Researcher: The surface this nanobody covers is a mostly helical patch on a MarR family transcriptional regulator from Eubacteriales Family XII. Incertae Sedis.

The target sequence is: MEPKKEVLNHLLVVMFNQILNIEEKALKKGPYKNLTLGELHVIEAIGYDATLTMSTIATKLDVTVGTLTIAMNNLVKKGYVSRVRSETDRRVVLICLTDLGQEAFMHHSAFHKEMINFTLSVLNPEEGDVLIRALEKMTAYFNQKYLE

The starting nanobody is: QVQLVESGGGLVQAGGSLRLACIASGRTSSLYAMAWFRQAPGKEREFVAAIGLILGLTYYGESVKGRFTISRDNAKNTVYLQMNRLKPEDTAVYFCAAALDYTYDYSDLSKYDFWGQGTQVTVSS

Predicted complex (target, then binder):
């Protein structure tokens, strides 16, 4: 592997693991310690003020509805999520956040914003612009090739 | 409902130091950022420093970078501003501010939901 490719491989793996570790530590230090990271990401996918079907949420997370059902049942049991009937078709069951789920969502949203501000604070404006362009190109390529 | 009370202001000679404190009370668990702003007579309110309340990351206005330090004591719901090597141009009323949502632009006054009454800092030459 070329030296540049070896450095990038190492940095990407290290950065990804560092971000996940920081996210988990922030969760465990806060008031929502009974959530796993996976459950927190489900809360994020549901959205603060939305009502969604299981299939919509599963599509957002790129998981099966069966896999999502386990996490969703735990979230309902823990009091973060509730199931409601659609007002337009009462046979349809929708998912939304409870007040507690909305609090967890806001805490997680604030964590992401603070982390992004930290990331930008270590870069000068030119470095930030280059990083954004590089990430946009990579994300578009991955979406086109693998996540369509 | 959050109340912010500043303290620690006063008169100090140039080159001296002061430590401001801002004590938050009420529903403080809903706060995600706190900041200090200052306002000299006849001037607009100026950003001084901010701290995020989840990770503790700090941010400074250019005119105070290297001289001022913002910090927090979560056990006391208190944010401090240590001001060193004070200059006459640091003379102002210093205001504590707090936000219900974390903002990317700490210097934007409109992003802060709660404000203290302010404490006067006067730096004499």
């Amino acid at each position: 592997m070329e030296p540049k490719k070896e450095v990038l491989n190492h940095l990407l793996v290290v950065m990804f693991n560092q971000i996940l570790n920081i996210e988990e530590k922030a969760l465990k230090k806060g008031p929502y310690k009974n959530l796993t990271l996976g459950e927190l990401h489900v809360i994020e996918a549901i959205g603060y003020d939305a009502t969604l079907t299981m299939s919509t949420i599963a599509t957002k997370l790129d998981v099966t509805v069966g896999t999502l059902t386990i996490a969703m049942n735990n979230l309902v049991k823990k009091g973060y999520v509730s199931r409601v009937r659609s007002e337009t078709d009462r046979r349809v069951v929708l998912i939304c956040l409870t007040d507690l789920g909305q609090e967890a969502f806001m805490h997680h949203s604030a964590f992401h914003k603070e982390m992004i501000n930290f990331t930008l604070s270590v870069l000068n404006p030119e470095e930030g612009d280059v990083l954004i362009r590089a990430l946009e190109k990579m994300t578009a390529y991955f979406n086109q090739k693998y996540l369509e | 409902q959050v109340q912010l009370v500043e303290s620690g202001g006063g008169l100090v000679q140039a080159g001296g130091s002061l430590r401001l404190a801002c004590i938050a009370s009420g529903r403080t668990s809903s706060l995600y950022a706190m900041a200090w702003f200052r306002q000299a007579p006849g001037k607009e309110r100026e950003f001084v420093a901010a701290i995020g309340l989840i990770l503790g990351l700090t941010y400074y206005g250019e005119s105070v970078k290297g001289r001022f330090t913002i910090s927090r004591d979560n056990a006391k719901n208190t944010v401090y501003l240590q001001m060193n090597r004070l200059k006459p141009e640091d003379t102002a009323v210093y205001f504590c501010a707090a936000a219900l949502d974390y903002t990317y632009d700490y210097s934007d006054l409109s992003k802060y939901d709660f404000w203290g009454q302010g404490t006067q800092v006067t730096v004499s030459s």

How do they meet?

Modeller: The binder's CDR2 backbone hydrogen bonds to target Glu114, CDR3 lies against target Lys113 and Asn117, and CDR1 touches the same helix. Numbering is sequential along each chain, not an antibody scheme. The structures are computed, so every effect on binding is a prediction, not a measurement.

Researcher: Binder Gly56 hydrogen bonds through its backbone to target Glu114, and binder Tyr104 rests on target Lys113 and Ile116. What do Gly56Asp and Tyr104His do?

Modeller: The variant scores below the starting design, and no reliable binding pose emerges. Aspartate may be repelled by the target's glutamate, while histidine offers less packing surface than tyrosine.

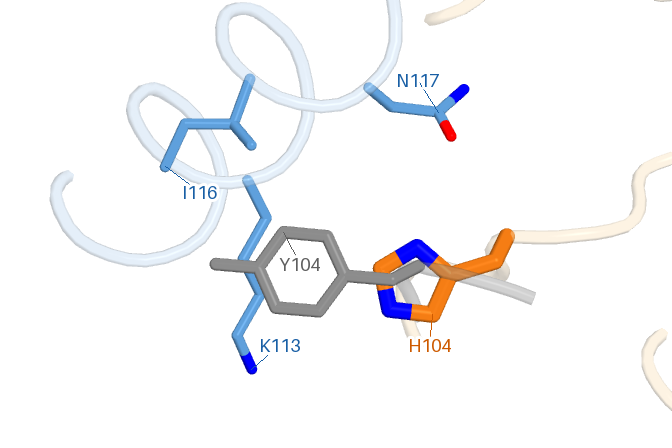
Tyr104His is shown with the old side chain gray, the new one orange, and target Lys113, Ile116 and Asn117 blue. Each close-up shows one of several predicted models, with close polar atoms joined by dashes; the description keeps to bonds found in a majority of the models.

Researcher: What about Arg27His with Leu57Phe? The arginine has no steady target contact, while the leucine touches target Glu114 and Phe118 and makes a backbone hydrogen bond to that glutamate.

Modeller: It scores about level with the start, which remains the current lead. Histidine finds no steady partner and phenylalanine repeats leucine's contacts, so the larger ring seems to add little here.

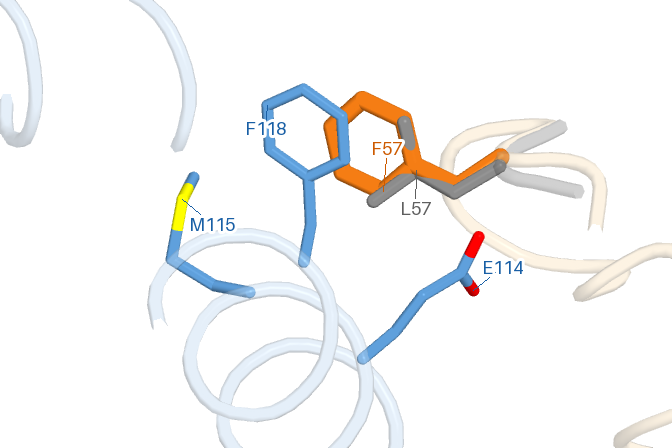
Leu57Phe appears beside target Glu114, Met115 and Phe118.

Researcher: Tyr104Ser and Tyr106Ser replace two CDR3 rings, the first against target Lys113 and Ile116, the second against target Asn117. What follows?

Modeller: The pair is disfavored by the calculation, and the binder's placement becomes uncertain. Serine is probably too short to cover the same surface, though either loss could be responsible.

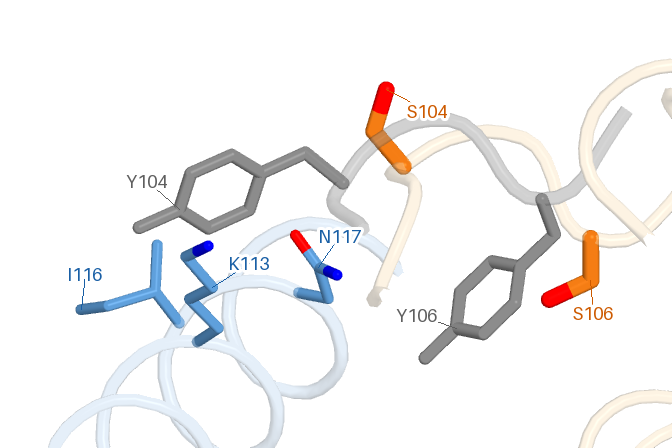
Tyr104Ser and Tyr106Ser are drawn with target Lys113, Ile116 and Asn117.

Researcher: Binder Asp101 forms a salt bridge with target Lys113, and its neighbor Tyr102 lies across target Ala110, Lys113, Glu114 and Asn117. How do Asp101Glu and Tyr102Phe fare?

Modeller: They are predicted to diminish binding, leaving no dependable pose. Both look conservative, but a longer acid may misalign the salt bridge, and phenylalanine lacks a hydroxyl for these polar surroundings.

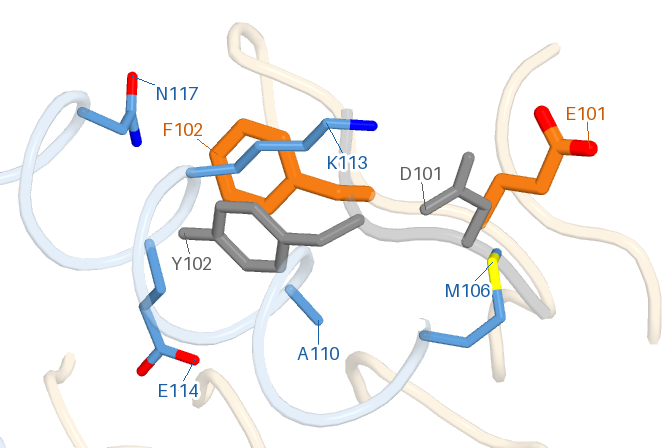
Asp101Glu and Tyr102Phe are shown among target Ala110, Lys113, Glu114 and Asn117.

Researcher: And Leu55Tyr with Asp101Asn? The aspartate makes that salt bridge, and the CDR2 leucine nestles against target Phe111, Glu114 and Met115, its backbone bonded to the glutamate.

Modeller: This scores below the current lead and cannot be placed with confidence. Asparagine removes the charge that pairs with target Lys113, and tyrosine may be too bulky for the leucine's niche.

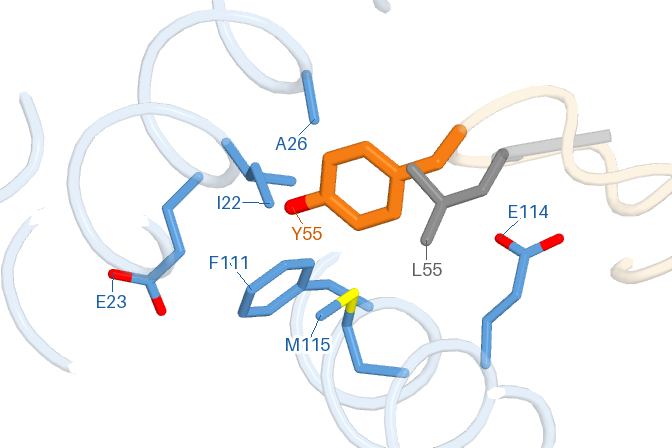
Leu55Tyr is pictured with target Ile22, Ala26, Phe111, Glu114 and Met115.

Researcher: In CDR2, Gly52 only grazes target Glu114, while Gly56 bonds to it through the backbone. What happens with Gly52Lys and Gly56His?

Modeller: The calculation disfavors them, and gives no trustworthy contacts. Glycine permits tight turns and close approach, so adding side chains could distort or crowd the loop.

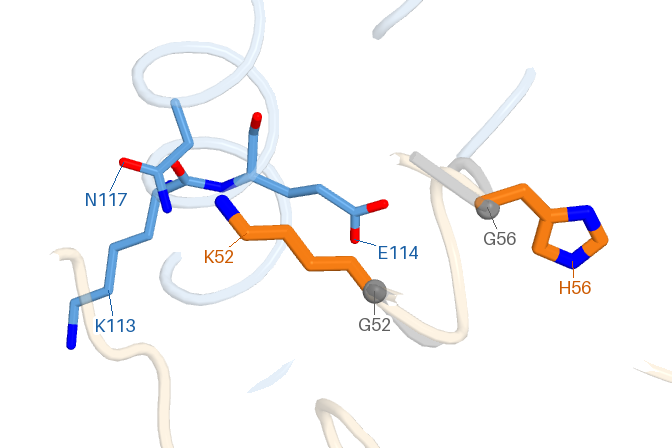
Gly52Lys and Gly56His are laid onto the earlier design's pose, near target Lys113, Glu114 and Asn117.

Researcher: Suppose Leu57Phe comes with Tyr59Ser. The leucine contacts target Glu114 and Phe118, and the tyrosine, also in CDR2, leans on target Asn117.

Modeller: The modelled interface improves, and both changes enter the current lead. Binder Phe57 keeps leucine's contacts and adds target Asn117 and Ser121, while Ser59 has no steady partner. Binder Leu55 also reaches target Phe118. Since the earlier Leu57Phe variant is neutral, the smaller neighbor may give the ring room to settle.

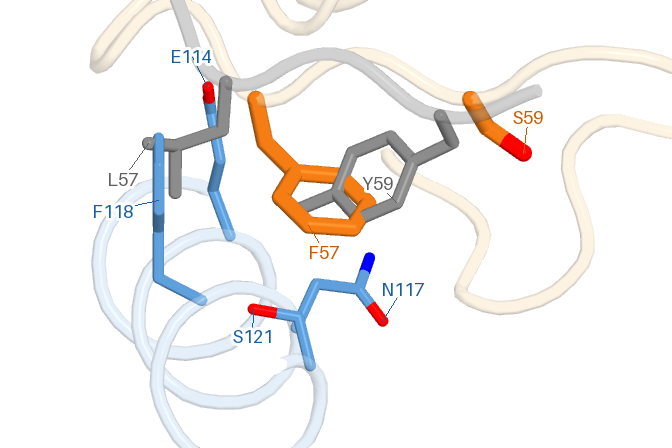
Leu57Phe and Tyr59Ser appear with target Glu114, Asn117, Phe118 and Ser121.

Researcher: In this lead, binder Tyr32 in CDR1 touches target His107 and Ala110 and hydrogen bonds to the histidine's backbone. Binder Tyr102 now hydrogen bonds to target Asn117. What of Tyr32Arg with Tyr102Phe?

Modeller: The modelled interface deteriorates sharply. Arginine retains only target Ala110, and phenylalanine only target Lys113 and Glu114. Binder Thr103 gains a backbone bond to target Asn117, but binder Leu55 and Tyr104 lose target Phe118 and Lys113, respectively. Losing both tyrosine hydrogen bonds plausibly loosens the wider fit.

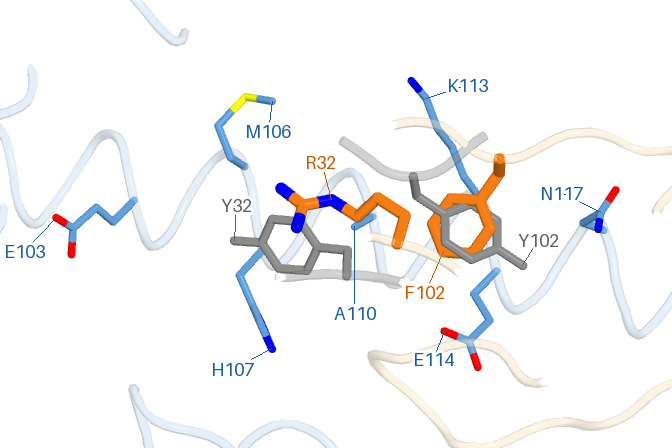
Tyr32Arg and Tyr102Phe are drawn near target His107, Ala110, Lys113, Glu114 and Asn117.

Researcher: Gly52Gln and Tyr102Val alter the glycine skimming target Glu114 and the tyrosine spanning target Ala110, Lys113, Glu114 and Asn117. How does that compare?

Modeller: It scores far below the current lead, without a settled pose. Valine has neither the ring's reach nor its hydroxyl, and glutamine may crowd CDR2.

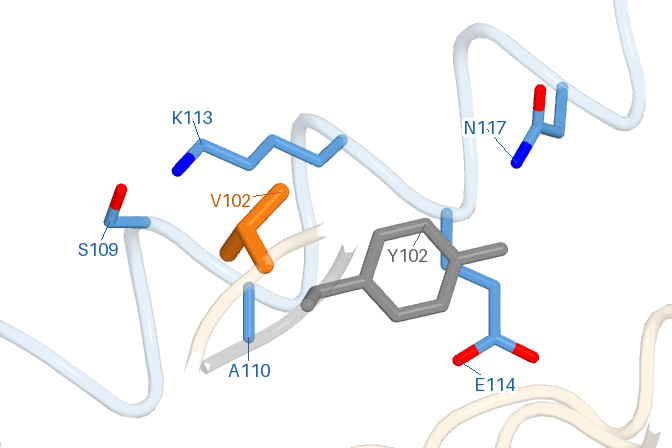
Tyr102Val is overlaid on the earlier design's pose beside target Ala110, Lys113, Glu114 and Asn117.

Researcher: What about Phe57Leu with Tyr102Phe? The phenylalanine being replaced covers target Glu114, Asn117, Phe118 and Ser121, and the tyrosine bonds to that same asparagine.

Modeller: They are predicted to diminish binding greatly, and the binder's position is unresolved. Shrinking one side chain and removing the other's hydroxyl may weaken the hold around target Asn117 from both loops.

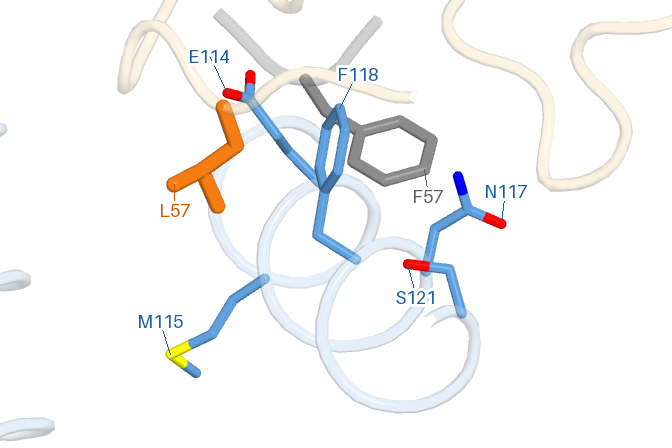
Phe57Leu is shown against target Glu114, Asn117, Phe118 and Ser121.

Researcher: Binder Leu55 sits among target Phe111, Glu114, Met115 and Phe118, while binder Tyr102 covers target Ala110, Lys113 and Glu114. What do Leu55Arg and Tyr102Leu give?

Modeller: A variant strongly disfavored by the calculation, with no convincing pose. Arginine would bring charge into a largely nonpolar patch, and leucine cannot supply the tyrosine's hydrogen bond to target Asn117. Either could be costly.

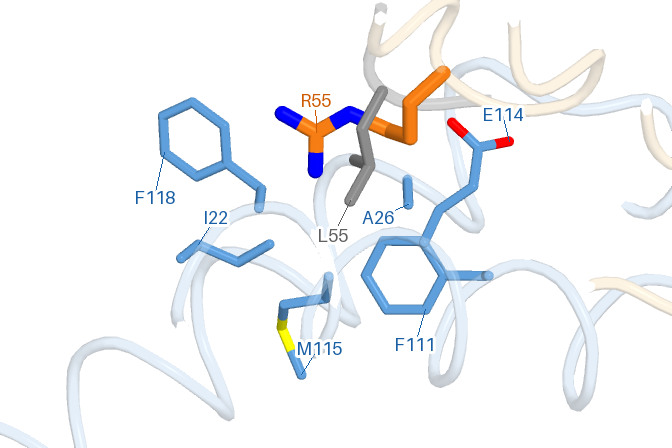
Leu55Arg appears among target Phe111, Glu114, Met115 and Phe118.

Researcher: Consider Phe57Thr and Tyr104Lys. The first ring lies by target Asn117 and Phe118, the second on target Lys113 and Ile116.

Modeller: Together they score well below the current lead, and the new contacts are uncertain. Threonine probably covers too little surface, while lysine may be repelled by target Lys113.

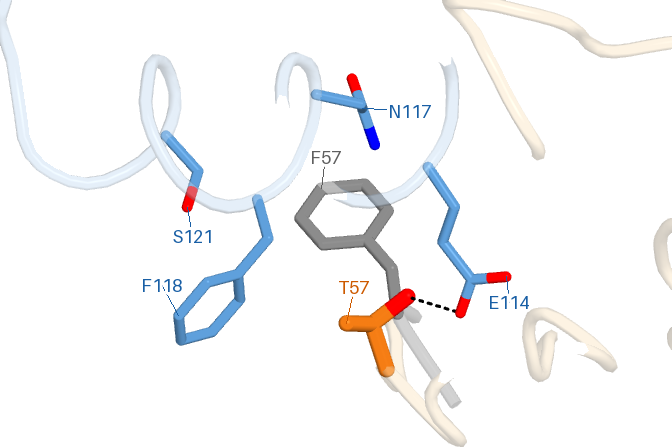
Phe57Thr is pictured beside target Glu114, Asn117, Phe118 and Ser121.

Researcher: How about Tyr32Thr with Ser107Asn? The tyrosine engages target His107 and Ala110, while the CDR3 serine has no lasting contact.

Modeller: The pair is favored by the calculation and joins the current lead. Threonine keeps only target Ala110, and asparagine makes no steady contact. Elsewhere, binder Ser29 meets target Pro31, binder Asp101 meets target Met106, and binder Tyr102 adds a backbone hydrogen bond to target Lys113. A compact residue at binder position 32 may allow a closer fit than tyrosine or arginine, though the two changes are not separated.

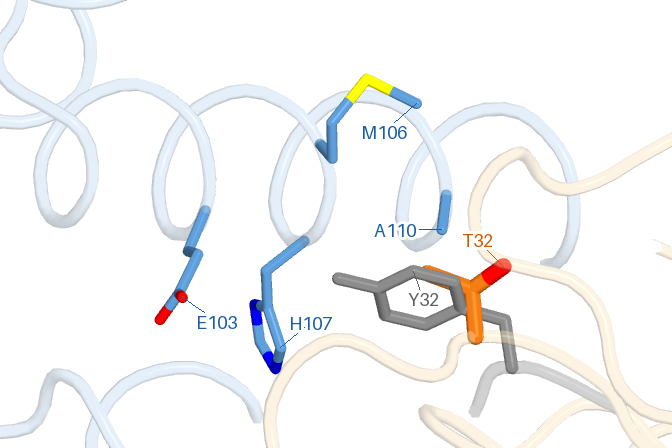
Tyr32Thr is drawn with target Glu103, Met106, His107 and Ala110.

Researcher: Binder Arg27 now just brushes target Glu103, and binder Tyr106 no longer has a steady partner. What comes of Arg27His and Tyr106Gly?

Modeller: They are predicted to boost binding, and both are carried forward. Histidine rests against target Glu103 and hydrogen bonds to it, while glycine stays unengaged. Binder Tyr104 trades packing against target Asn117 for a backbone bond to it. Histidine finds no partner in the earlier Arg27His variant, so intervening changes may have brought CDR1 within reach, but removing the CDR3 ring could also contribute.

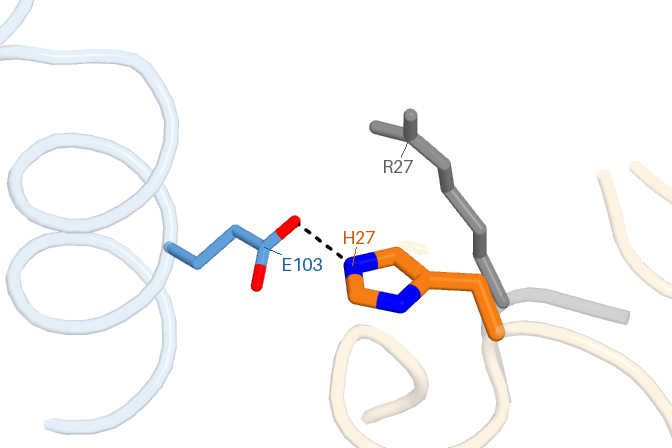
Arg27His is shown next to target Glu103.

Researcher: Leu55Tyr and Gly56Leu affect two residues whose backbones bond to target Glu114, with the original leucine also against target Phe111, Met115 and Phe118. What is the result?

Modeller: The modelled interface deteriorates markedly. Both backbone bonds survive, but the binder shifts, and tyrosine lies against target Ile22, Ala26 and Phe111. Binder Ala50, Phe57 and Tyr102 gain contacts, yet binder His27 and Ser29 lose target Glu103 and Pro31. Extra bulk in CDR2 appears to lever CDR1 away.

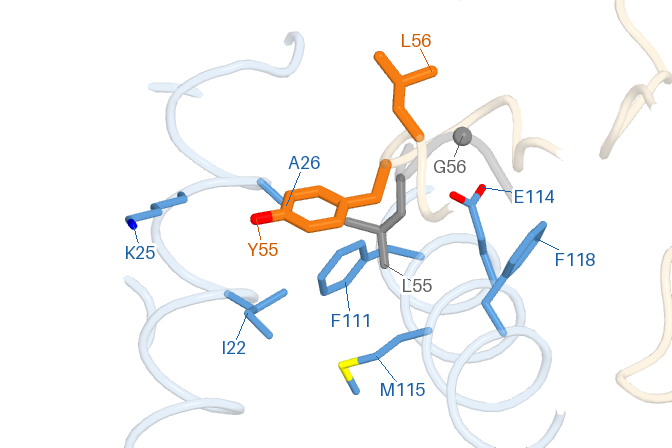
Leu55Tyr and Gly56Leu appear with target Ile22, Ala26, Phe111, Glu114, Met115 and Phe118.

Researcher: And Leu55Arg with Phe57Tyr? The leucine occupies that same nonpolar patch, and the phenylalanine touches target Asn117 and Phe118, its backbone bonded to target Glu114.

Modeller: The calculation heavily disfavors this variant and yields no clear pose. Burying arginine's charge is again a plausible cause, and the added hydroxyl may also fit poorly.

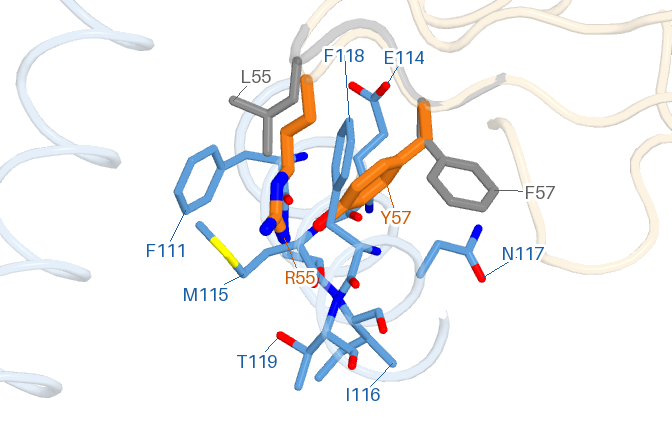
Leu55Arg and Phe57Tyr are placed on the earlier design's pose, near target Phe111, Glu114, Met115, Asn117 and Phe118.

Researcher: Which design comes out best overall?

Modeller: The one carrying Arg27His, Tyr32Thr, Leu57Phe, Tyr59Ser, Tyr106Gly and Ser107Asn. It scores far above the start, with a confidently predicted interface.

Its sequence is: QVQLVESGGGLVQAGGSLRLACIASGHTSSLTAMAWFRQAPGKEREFVAAIGLILGFTSYGESVKGRFTISRDNAKNTVYLQMNRLKPEDTAVYFCAAALDYTYDGNDLSKYDFWGQGTQVTVSS

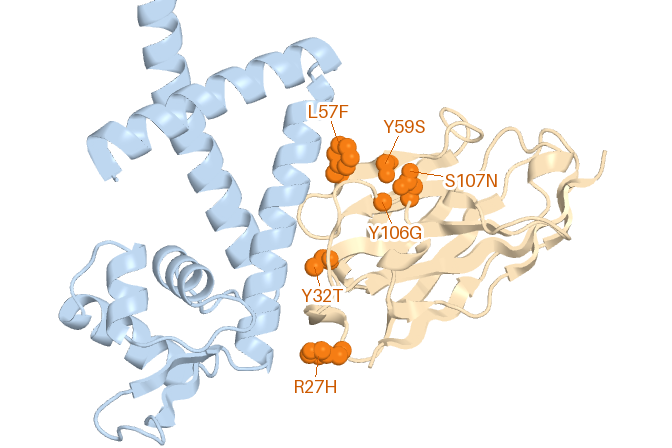
The whole final complex shows the target in pale blue, the binder in pale orange, and side chains that differ from the start as orange spheres.

Researcher: So what does this target want from a binder?

Modeller: The predictions favor a CDR2 whose backbone, from binder Ile54 to Phe57, hydrogen bonds to target Glu114, with nonpolar side chains covering target Phe111, Met115 and Phe118. That means leucine at binder position 55, glycines at 52 and 56, and phenylalanine at 57 paired with serine at 59.

In CDR3, they favor Asp101 opposite target Lys113, Tyr102 offering its hydroxyl to target Asn117, and Tyr104 over target Lys113 and Ile116. In CDR1, the preferred design has compact Thr32 by target Ala110 and His27 bonded to target Glu103.

Because the changes come in pairs, individual preferences remain inferences. With that caution, the predictions argue against crowding the CDR2 glycines, putting charge or an aromatic ring at binder position 55, or replacing binder Asp101, Tyr102 or Tyr104, even with close chemical relatives.